# Antibody Fv variants against an adenine phosphoribosyltransferase

Target, adenine phosphoribosyltransferase from a Candidatus Methanomethylophilaceae archaeon: MEEIVKKGDYLALFSDAGAYEETMKGYMGMFDREVFDVILVSDKASSMFAAVLADRFKKCLIFDPKDVCKGCKVLIMADSLGDGQCLKKTAEAVEAQGGEVLRIGCIVEKSSEGARKSKLLRPYPFEALVLI

Starting Fv, numbered sequentially along each chain: VH: EVQLVESGGALVQPGRSLRLSCAASGFLLSDHSMHWVRQAPGKGLEWVSGIYVLSGSTGYADSVKGRFTISRDNAKNSLYLQVNSLRAEDTALYYCVKARFVILVGSRIVYEFDYWGQGTLVTVSS VL: DIVMTQFPLSLPVTPGEPASISCRSSQSLLHDDEFELLDWYLQKPGQSPQLLIYLADRLFSGVPDRFSGSGSGTDFTLKISRVEAEDVGVYYCMQTKSLYTFGQGTRLEIK

The two are predicted to dock like this:
């Protein structure tokens, strides 16, 4: 898993049975204690993982914050967490629709780009499967 | 709902053996690293043993190595700790603990001990 | 095995004041010249231990930012910038480099 993620080829996680299983166990651990209504995702690899997770949790996917229902509890999935700017905008768009952001989950956190240090995502819990 | 229910603790004489059991519900035990942690009366936490999900390997604290054996039965969704040659210093409340994947870094997985049972009491006294 | 030692073992604090807890390991906890394999847990009265900080200085999701961790190698510190009543309990450091070892615990109490 880590080697594939370091190369930035996130779709390759599906082509290695060991890496895929490791990734899915990571996501299950990330989300298994959340009571949520919907997964919001737009990135390609994360959307594919989100489809598998949605089936396992018996939940729906959405791909645009505008589809968030008022009062919905939302998990946000993305491929990477850099400086957090895009994810902050997505989280704010969920809230503008009356949704609640329960957690942001990423495949990778790029620690040198400073999302944790800047505290830009401070009101939102966020996690990643791999730290680089 | 995740639940961990320990059993098998008892009052025993030194040198005796017990088998501690932990029944898990709300998750598949085979999908998670599982651990035993103990707490002696009035003392802090002591990690005792673990079994890891990905490798299936086992680990033991030096204080119990060679005397204790961790195992699991996936069909019964249960974790076990065979505790042999018990000593007075093994007197403790024994917790069954689930570990959650947090993040992968430098080829190591960081775990959170996220669910703990109520514990089963082992008292070793003459 | 790696020995973990905490200071102090008992810490009475007035609400609103800072608190600092030290943890020392018998061996370096540095992994891959980059990551410090040390976690901090809090066990509140009547509750299971909960993760506060992992990799020495990374705040776990949902933990208030008045908590912070620092240190490297063998010396680590947990700080609470302003102690609140809900912070009472026993704080444990735990090394994760070679299996697991908890420190003895530090009991934080409101005086």
């Amino acid at each position: 898993m880590e080697e594939i993620v370091k190369k930035g080829d996130y779709l390759a996680l599906f082509s290695d049975a060991g890496a895929y299983e490791e990734t899915m166990k990571g996501y299950m651990g990330m989300f298994d204690r959340e009571v949520f209504d919907v997964i919001l995702v737009s990135d390609k690899a994360s959307s594919m993982f989100a489809a598998v997770l949605a089936d396992r949790f018996k939940k729906c996917l959405i791909f645009d914050p505008k589809d968030v229902c008022k009062g919905c509890k939302v998990l946000i999935m993305a491929d990477s967490l850099g400086d957090g700017q895009c994810l902050k905008k997505t989280a704010e768009a969920v809230e503008a629709q009356g949704g609640e952001v329960l957690r942001i989950g990423c495949i990778v956190e790029k620690s040198s780009e400073g999302a944790r240090k800047s505290k830009l995502l401070r009101p939102y819990p966020f996690e990643a499967l791999v730290l680089i | 709902e995740v639940q961990l229910v320990e059993s098998g603790g008892a009052l025993v004489q030194p040198g005796r053996s017990l088998r501690l059991s932990c029944a898990a519900s709300g998750f598949l035990l085979s999908d998670h690293s599982m651990h035993w942690v103990r707490q002696a009366p009035g003392k802090g936490l002591e990690w005792v043993s673990g079994i890891y999900v990905l490798s299936g390997s086992t680990g033991y604290a030096d204080s119990v190595k060679g005397r204790f054996t961790i195992s699991r039965d996936n069909a019964k969704n249960s974790l076990y700790l065979q505790v042999n040659s018990l000593r007075a210093e093994d007197t403790a409340l024994y917790y069954c603990v689930k570990a959650r994947f947090v993040i992968l870094v430098g080829s190591r997985i960081v775990y959170e001990f996220d669910y703990w049972g109520q514990g089963t009491l082992v008292t070793v006294s003459s | 095995d790696i020995v973990m030692t905490q200071f102090p073992l008992s810490l009475p604090v007035t609400p609103g004041e800072p608190a600092s807890i030290s943890c020392r390991s018998s061996q370096s906890l540095l992994h891959d010249d980059e990551f410090e394999l040390l976690d901090w847990y809090l066990q509140k009265p009547g509750q299971s231990p909960q993760l506060l900080i992992y990799l020495a200085d990374r705040l776990f999701s949902g933990v208030p930012d008045r908590f912070s961790g620092s240190g490297s190698g063998t010396d680590f510190t947990l700080k609470i910038s302003r102690v609140e009543a809900e912070d009472v309990g026993v704080y444990y450091c735990m090394q994760t480099k070679s299996l697991y070892t908890f420190g003895q615990g530090t009991r934080l109490e409101i005086k």

All structures and binding effects here were predicted by computation, not measured in a lab.

## VL R58Q

The predicted outcome of VL R58Q for target engagement was a loss. In CDR-L2, the arginine had formed a salt bridge with target E109 and lain against L131 and R116, despite the latter's like charge. The glutamine variant could not be docked reliably, perhaps because a shorter, neutral side chain gave up that bridge. Arginine stayed.

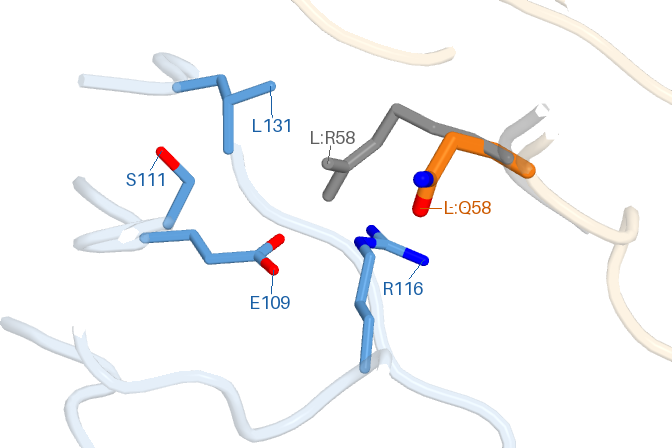
VL R58Q near target E109, R116 and L131, with the old side chain gray, the new one orange and target residues blue. The close-ups each come from a single predicted structure, whose polar contacts are dashed; the description keeps to bonds found in a majority of the models.

## VL F35H

For VL F35H, the computed result was tighter binding. Both rings rested against target L131 from CDR-L1, while elsewhere VH L54 lost touch with target E22. These contacts did not explain the gain, but the variant became the running best.

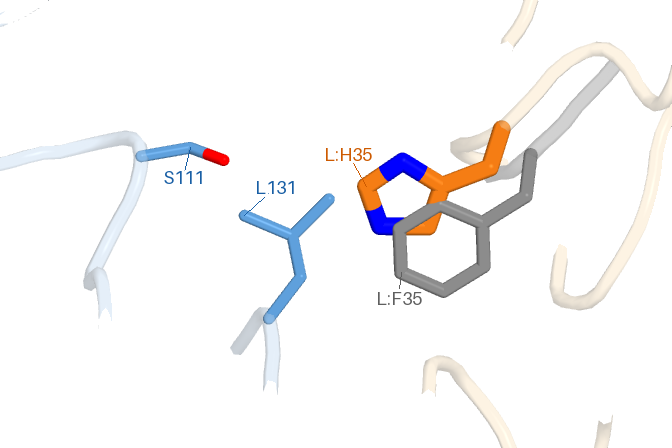
VL F35H beside target S111 and L131.

## VH I109L

With VH I109L, the complex was predicted to be far less stable. This CDR-H3 isoleucine had only grazed target E22, and leucine yielded no trustworthy binding mode. So faint a contact explained little; the β-branched side chain may have supported the loop's shape. Isoleucine was kept.

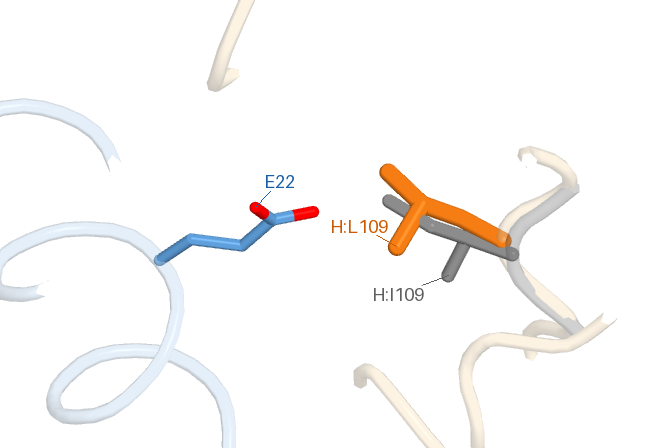
VH I109L near target E22.

## VH R100N, VH Y115H, VL Y54I and VL F60P

Incorporating VH R100N and Y115H with VL Y54I and F60P sharply reduced predicted affinity. In CDR-H3, VH R100 had bridged to target E127 and hydrogen-bonded to the G29 backbone, while VH Y115 leaned on target R33. Framework VL Y54 and CDR-L2's VL F60 had merely brushed target R116 and E127, respectively.

No dependable complex emerged, and the set was dropped. Losing the arginine's charge was a plausible cause, but no mutation was isolated.

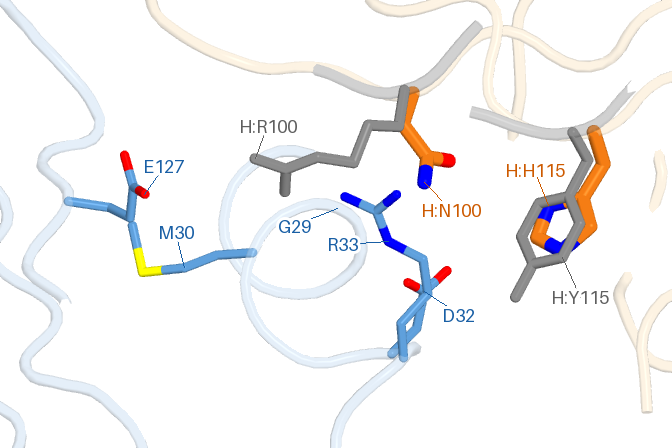
VH R100N and Y115H near target G29, R33 and E127.

## VH L104W

With VH L104W, modelled binding went down. This CDR-H3 leucine had nestled against target M1, E2 and V130, its backbone hydrogen-bonding to those of L129 and L131. Tryptophan left the placement uncertain, possibly because its bulk disturbed that strand-like pairing. Leucine remained.

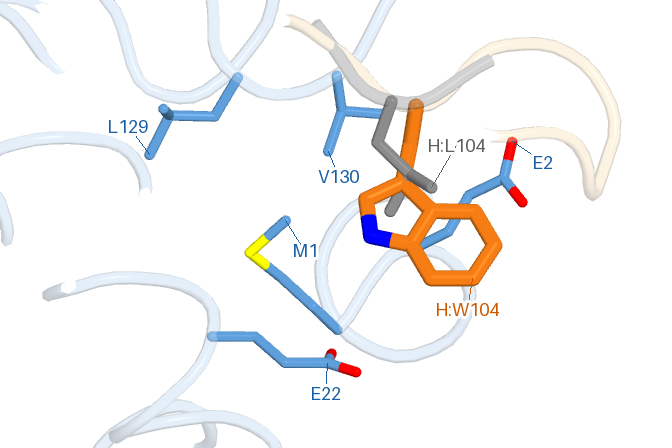
VH L104W among target M1, E2, L129 and V130.

## VH I103Y

The predicted effect of VH I103Y was much weaker binding. The CDR-H3 isoleucine had lain along the target from A128 through L131, and no convincing arrangement was found with tyrosine. A large ring with a polar tip probably suited this hydrophobic stretch poorly. The running best was unchanged.

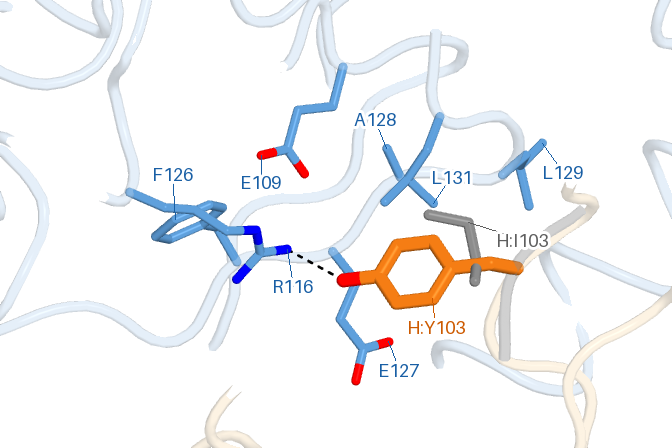
VH I103Y beside target A128, L129 and L131.

## VH V105E

The predicted outcome of VH V105E was a large improvement in engagement. The CDR-H3 valine had touched target L131; glutamate instead formed a salt bridge with K6, despite sitting near the like-charged E2.

The Fv also shifted. VH V2 met target R33, VH F27 met target D32, and VH D31 paired with target K25. Meanwhile, VH R100 lost its hydrogen bond to target G29, and VH F101 and I103 left target L129 and A128, respectively. The gain may therefore have reflected the whole rearrangement. This became the running best.

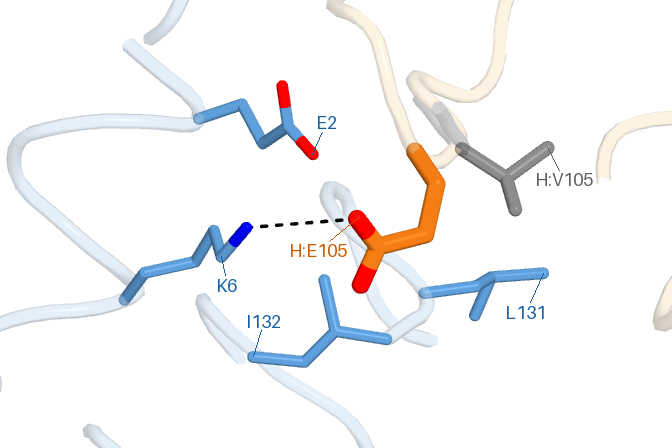
VH V105E near target E2, K6 and L131.

## VH F27I

For VH F27I, computed binding was essentially unaltered. Either CDR-H1 side chain contacted target D32, suggesting that the ring was dispensable. VH K98 gained a hydrogen bond to the target's G29 backbone without clear benefit, and phenylalanine stayed.

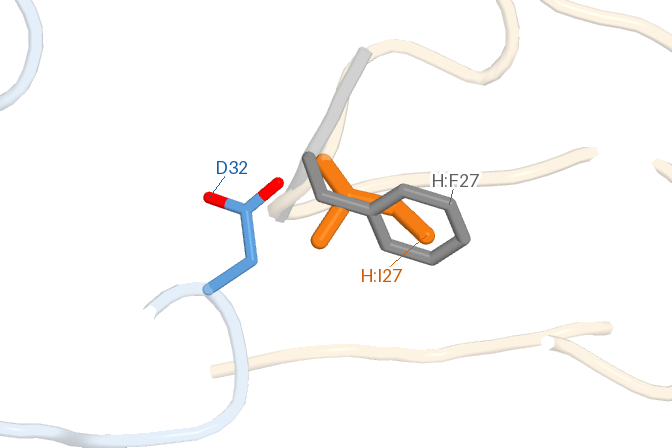
VH F27I beside target D32.

## VH E105R

With VH E105R, the modelled complex was about as stable as before. Arginine gave up both the salt bridge to target K6 and the like-charge pairing with E2, only skimming E2 and L131. That tolerance argued against the bridge alone explaining the earlier gain; perhaps either long, polar residue suited this spot better than valine. Glutamate was retained.

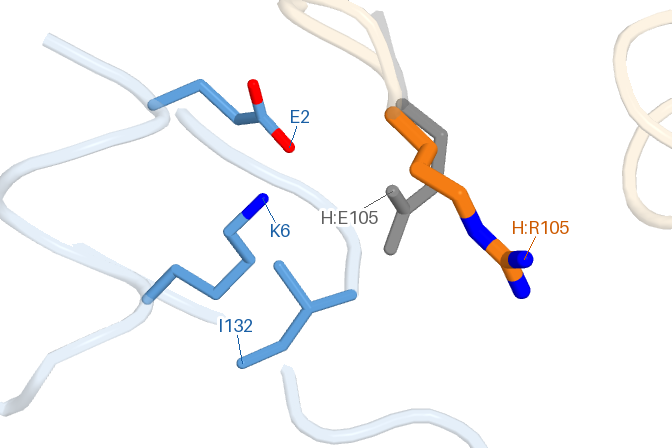
VH E105R near target E2 and K6.

## VH H32Y, VH G106L, VH D114S and VL D57S

Incorporating VH H32Y, G106L and D114S with VL D57S greatly lowered predicted affinity. VH H32, in CDR-H1, had contacted target M28 and hydrogen-bonded to target D32. In CDR-H3, the VH G106 backbone had bonded to target E2, and VH D114 had lightly touched target G29 and R33. VL D57, in CDR-L2, had no consistent partner.

The variant had no credible docking and was discarded. Replacing glycine might have strained the loop, though the blame could not be assigned.

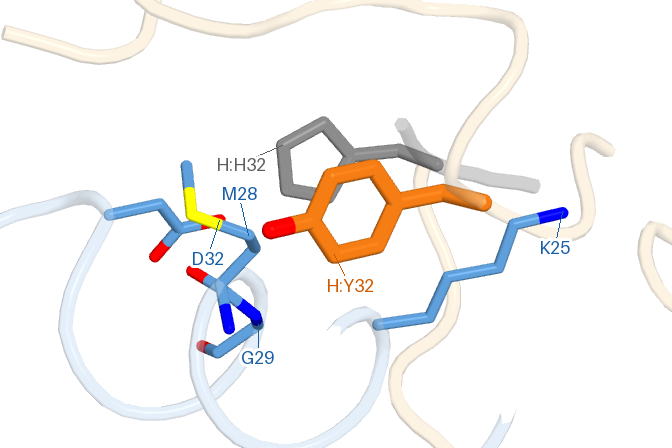
VH H32Y near target M28, G29 and D32.

## VH H32F, L54F, G56S and S107G

With VH H32F, L54F, G56S and S107G together, predicted binding went up. VH F32 gave up histidine's hydrogen bond to target D32 and sat against M28 and G29, a reasonable home for a nonpolar ring. In CDR-H2, VH F54 kept leucine's contacts with target E21, E22 and K25, while VH position 56 still had no regular partner. In CDR-H3, VH G107 lost serine's hydrogen bonds to target E2.

Elsewhere, VH K98 formed a salt bridge with target D32, VH F101 reached target E22, and VH D31 moved off target M28 to rest on K25. VH V2 and F27 lost their contacts. All four mutations entered the running best, with none individually credited.

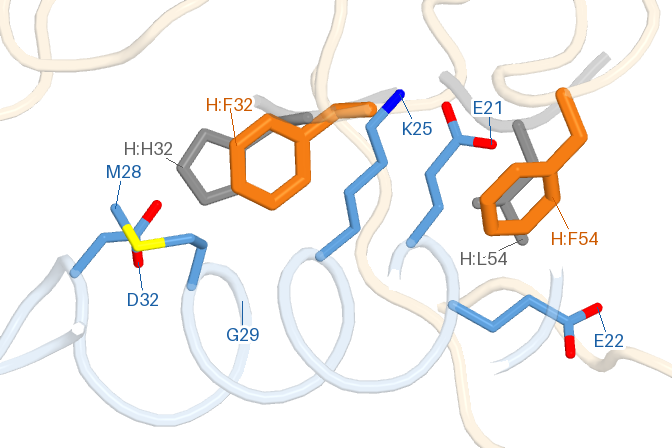
VH H32F and L54F near target E21, E22, K25, M28 and G29.

## VH G107Y

VH G107Y was predicted to give weaker binding. Glycine had scarcely reached target E2, whereas tyrosine contacted and hydrogen-bonded to both E2 and E22. Small gains appeared elsewhere too, but VH I103 lost target E2. The richer contacts did not account for the decline; the ring may have crowded the loop. Glycine stayed.

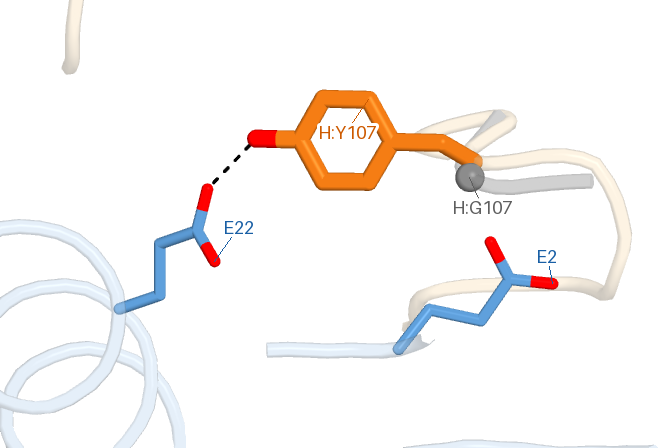
VH G107Y near target E2 and E22.

## VH D114Q

The computed outcome of VH D114Q was a loss of engagement. Aspartate had rested against target R33, close to the like-charged D32. Glutamine instead hydrogen-bonded to the target's G29 backbone, and VH S30 lost its backbone bond to target K25. Those lost contacts may have outweighed any relief of repulsion, so aspartate was kept.

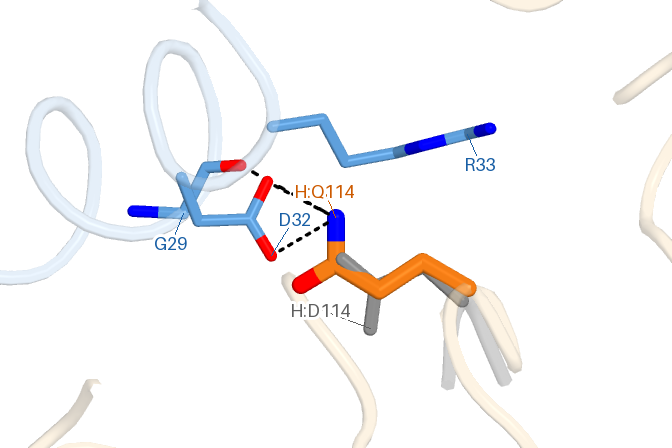
VH D114Q near target G29, D32 and R33.

## VH Y115D

For VH Y115D, computed binding was about the same. Tyrosine's contact with target R33 became a salt bridge, apparently an even trade, as arginine can partner either a ring or an acid. The running best stood.

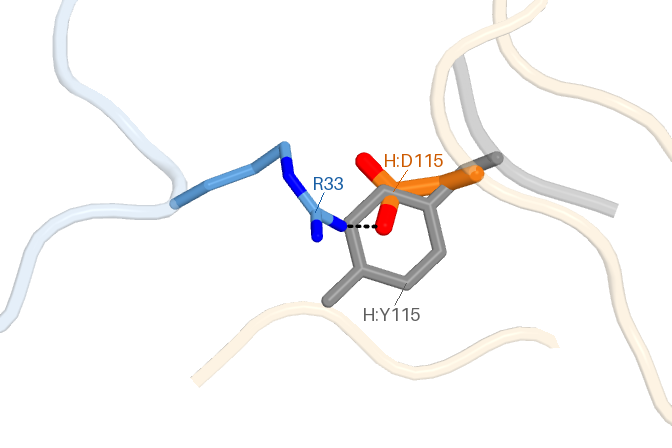
VH Y115D beside target R33.

## What the target wants from a binder

The overall best carried VL F35H and VH H32F, L54F, G56S, V105E and S107G. It was predicted to bind far better than the starting Fv, with a confidently modelled interface.

Final sequence: VH: EVQLVESGGALVQPGRSLRLSCAASGFLLSDFSMHWVRQAPGKGLEWVSGIYVFSSSTGYADSVKGRFTISRDNAKNSLYLQVNSLRAEDTALYYCVKARFVILEGGRIVYEFDYWGQGTLVTVSS VL: DIVMTQFPLSLPVTPGEPASISCRSSQSLLHDDEHELLDWYLQKPGQSPQLLIYLADRLFSGVPDRFSGSGSGTDFTLKISRVEAEDVGVYYCMQTKSLYTFGQGTRLEIK

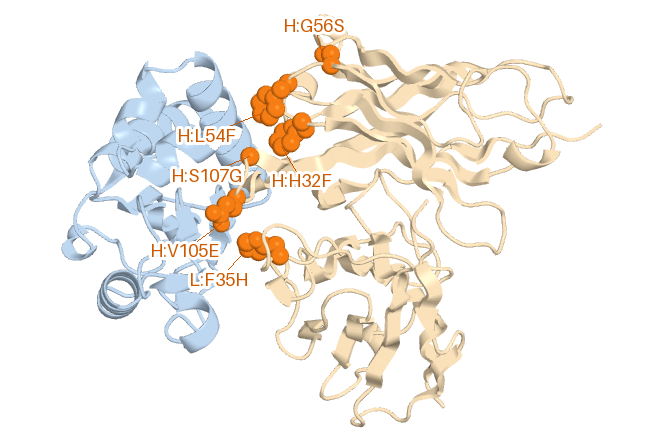
The whole final complex, with the target pale blue, the Fv pale orange and side chains differing from the start as orange spheres.

The predictions favored a CDR-H3 whose backbone paired with target L129 and L131, with aliphatic side chains at VH 103, 104 and 109, a long polar one at VH 105, and glycine over tyrosine at VH 107. VL 35 did better with histidine than phenylalanine beside target L131.

Along the target helix spanning E21 to G29, the best model used phenylalanines at VH 32, 54 and 101, though none was tested alone. Its salt bridges included VL R58 to target E109, VH R100 to target E127, VH K98 to target D32 and VL D65 to target R122. Near target R33, aspartate beat glutamine at VH 114, while VH 115 accepted tyrosine or aspartate.

The predictions argued against bulky rings at VH 103, 104 and 107, leucine at VH 109, glutamine at VL 58, and assuming that an extra hydrogen bond or salt bridge would strengthen binding.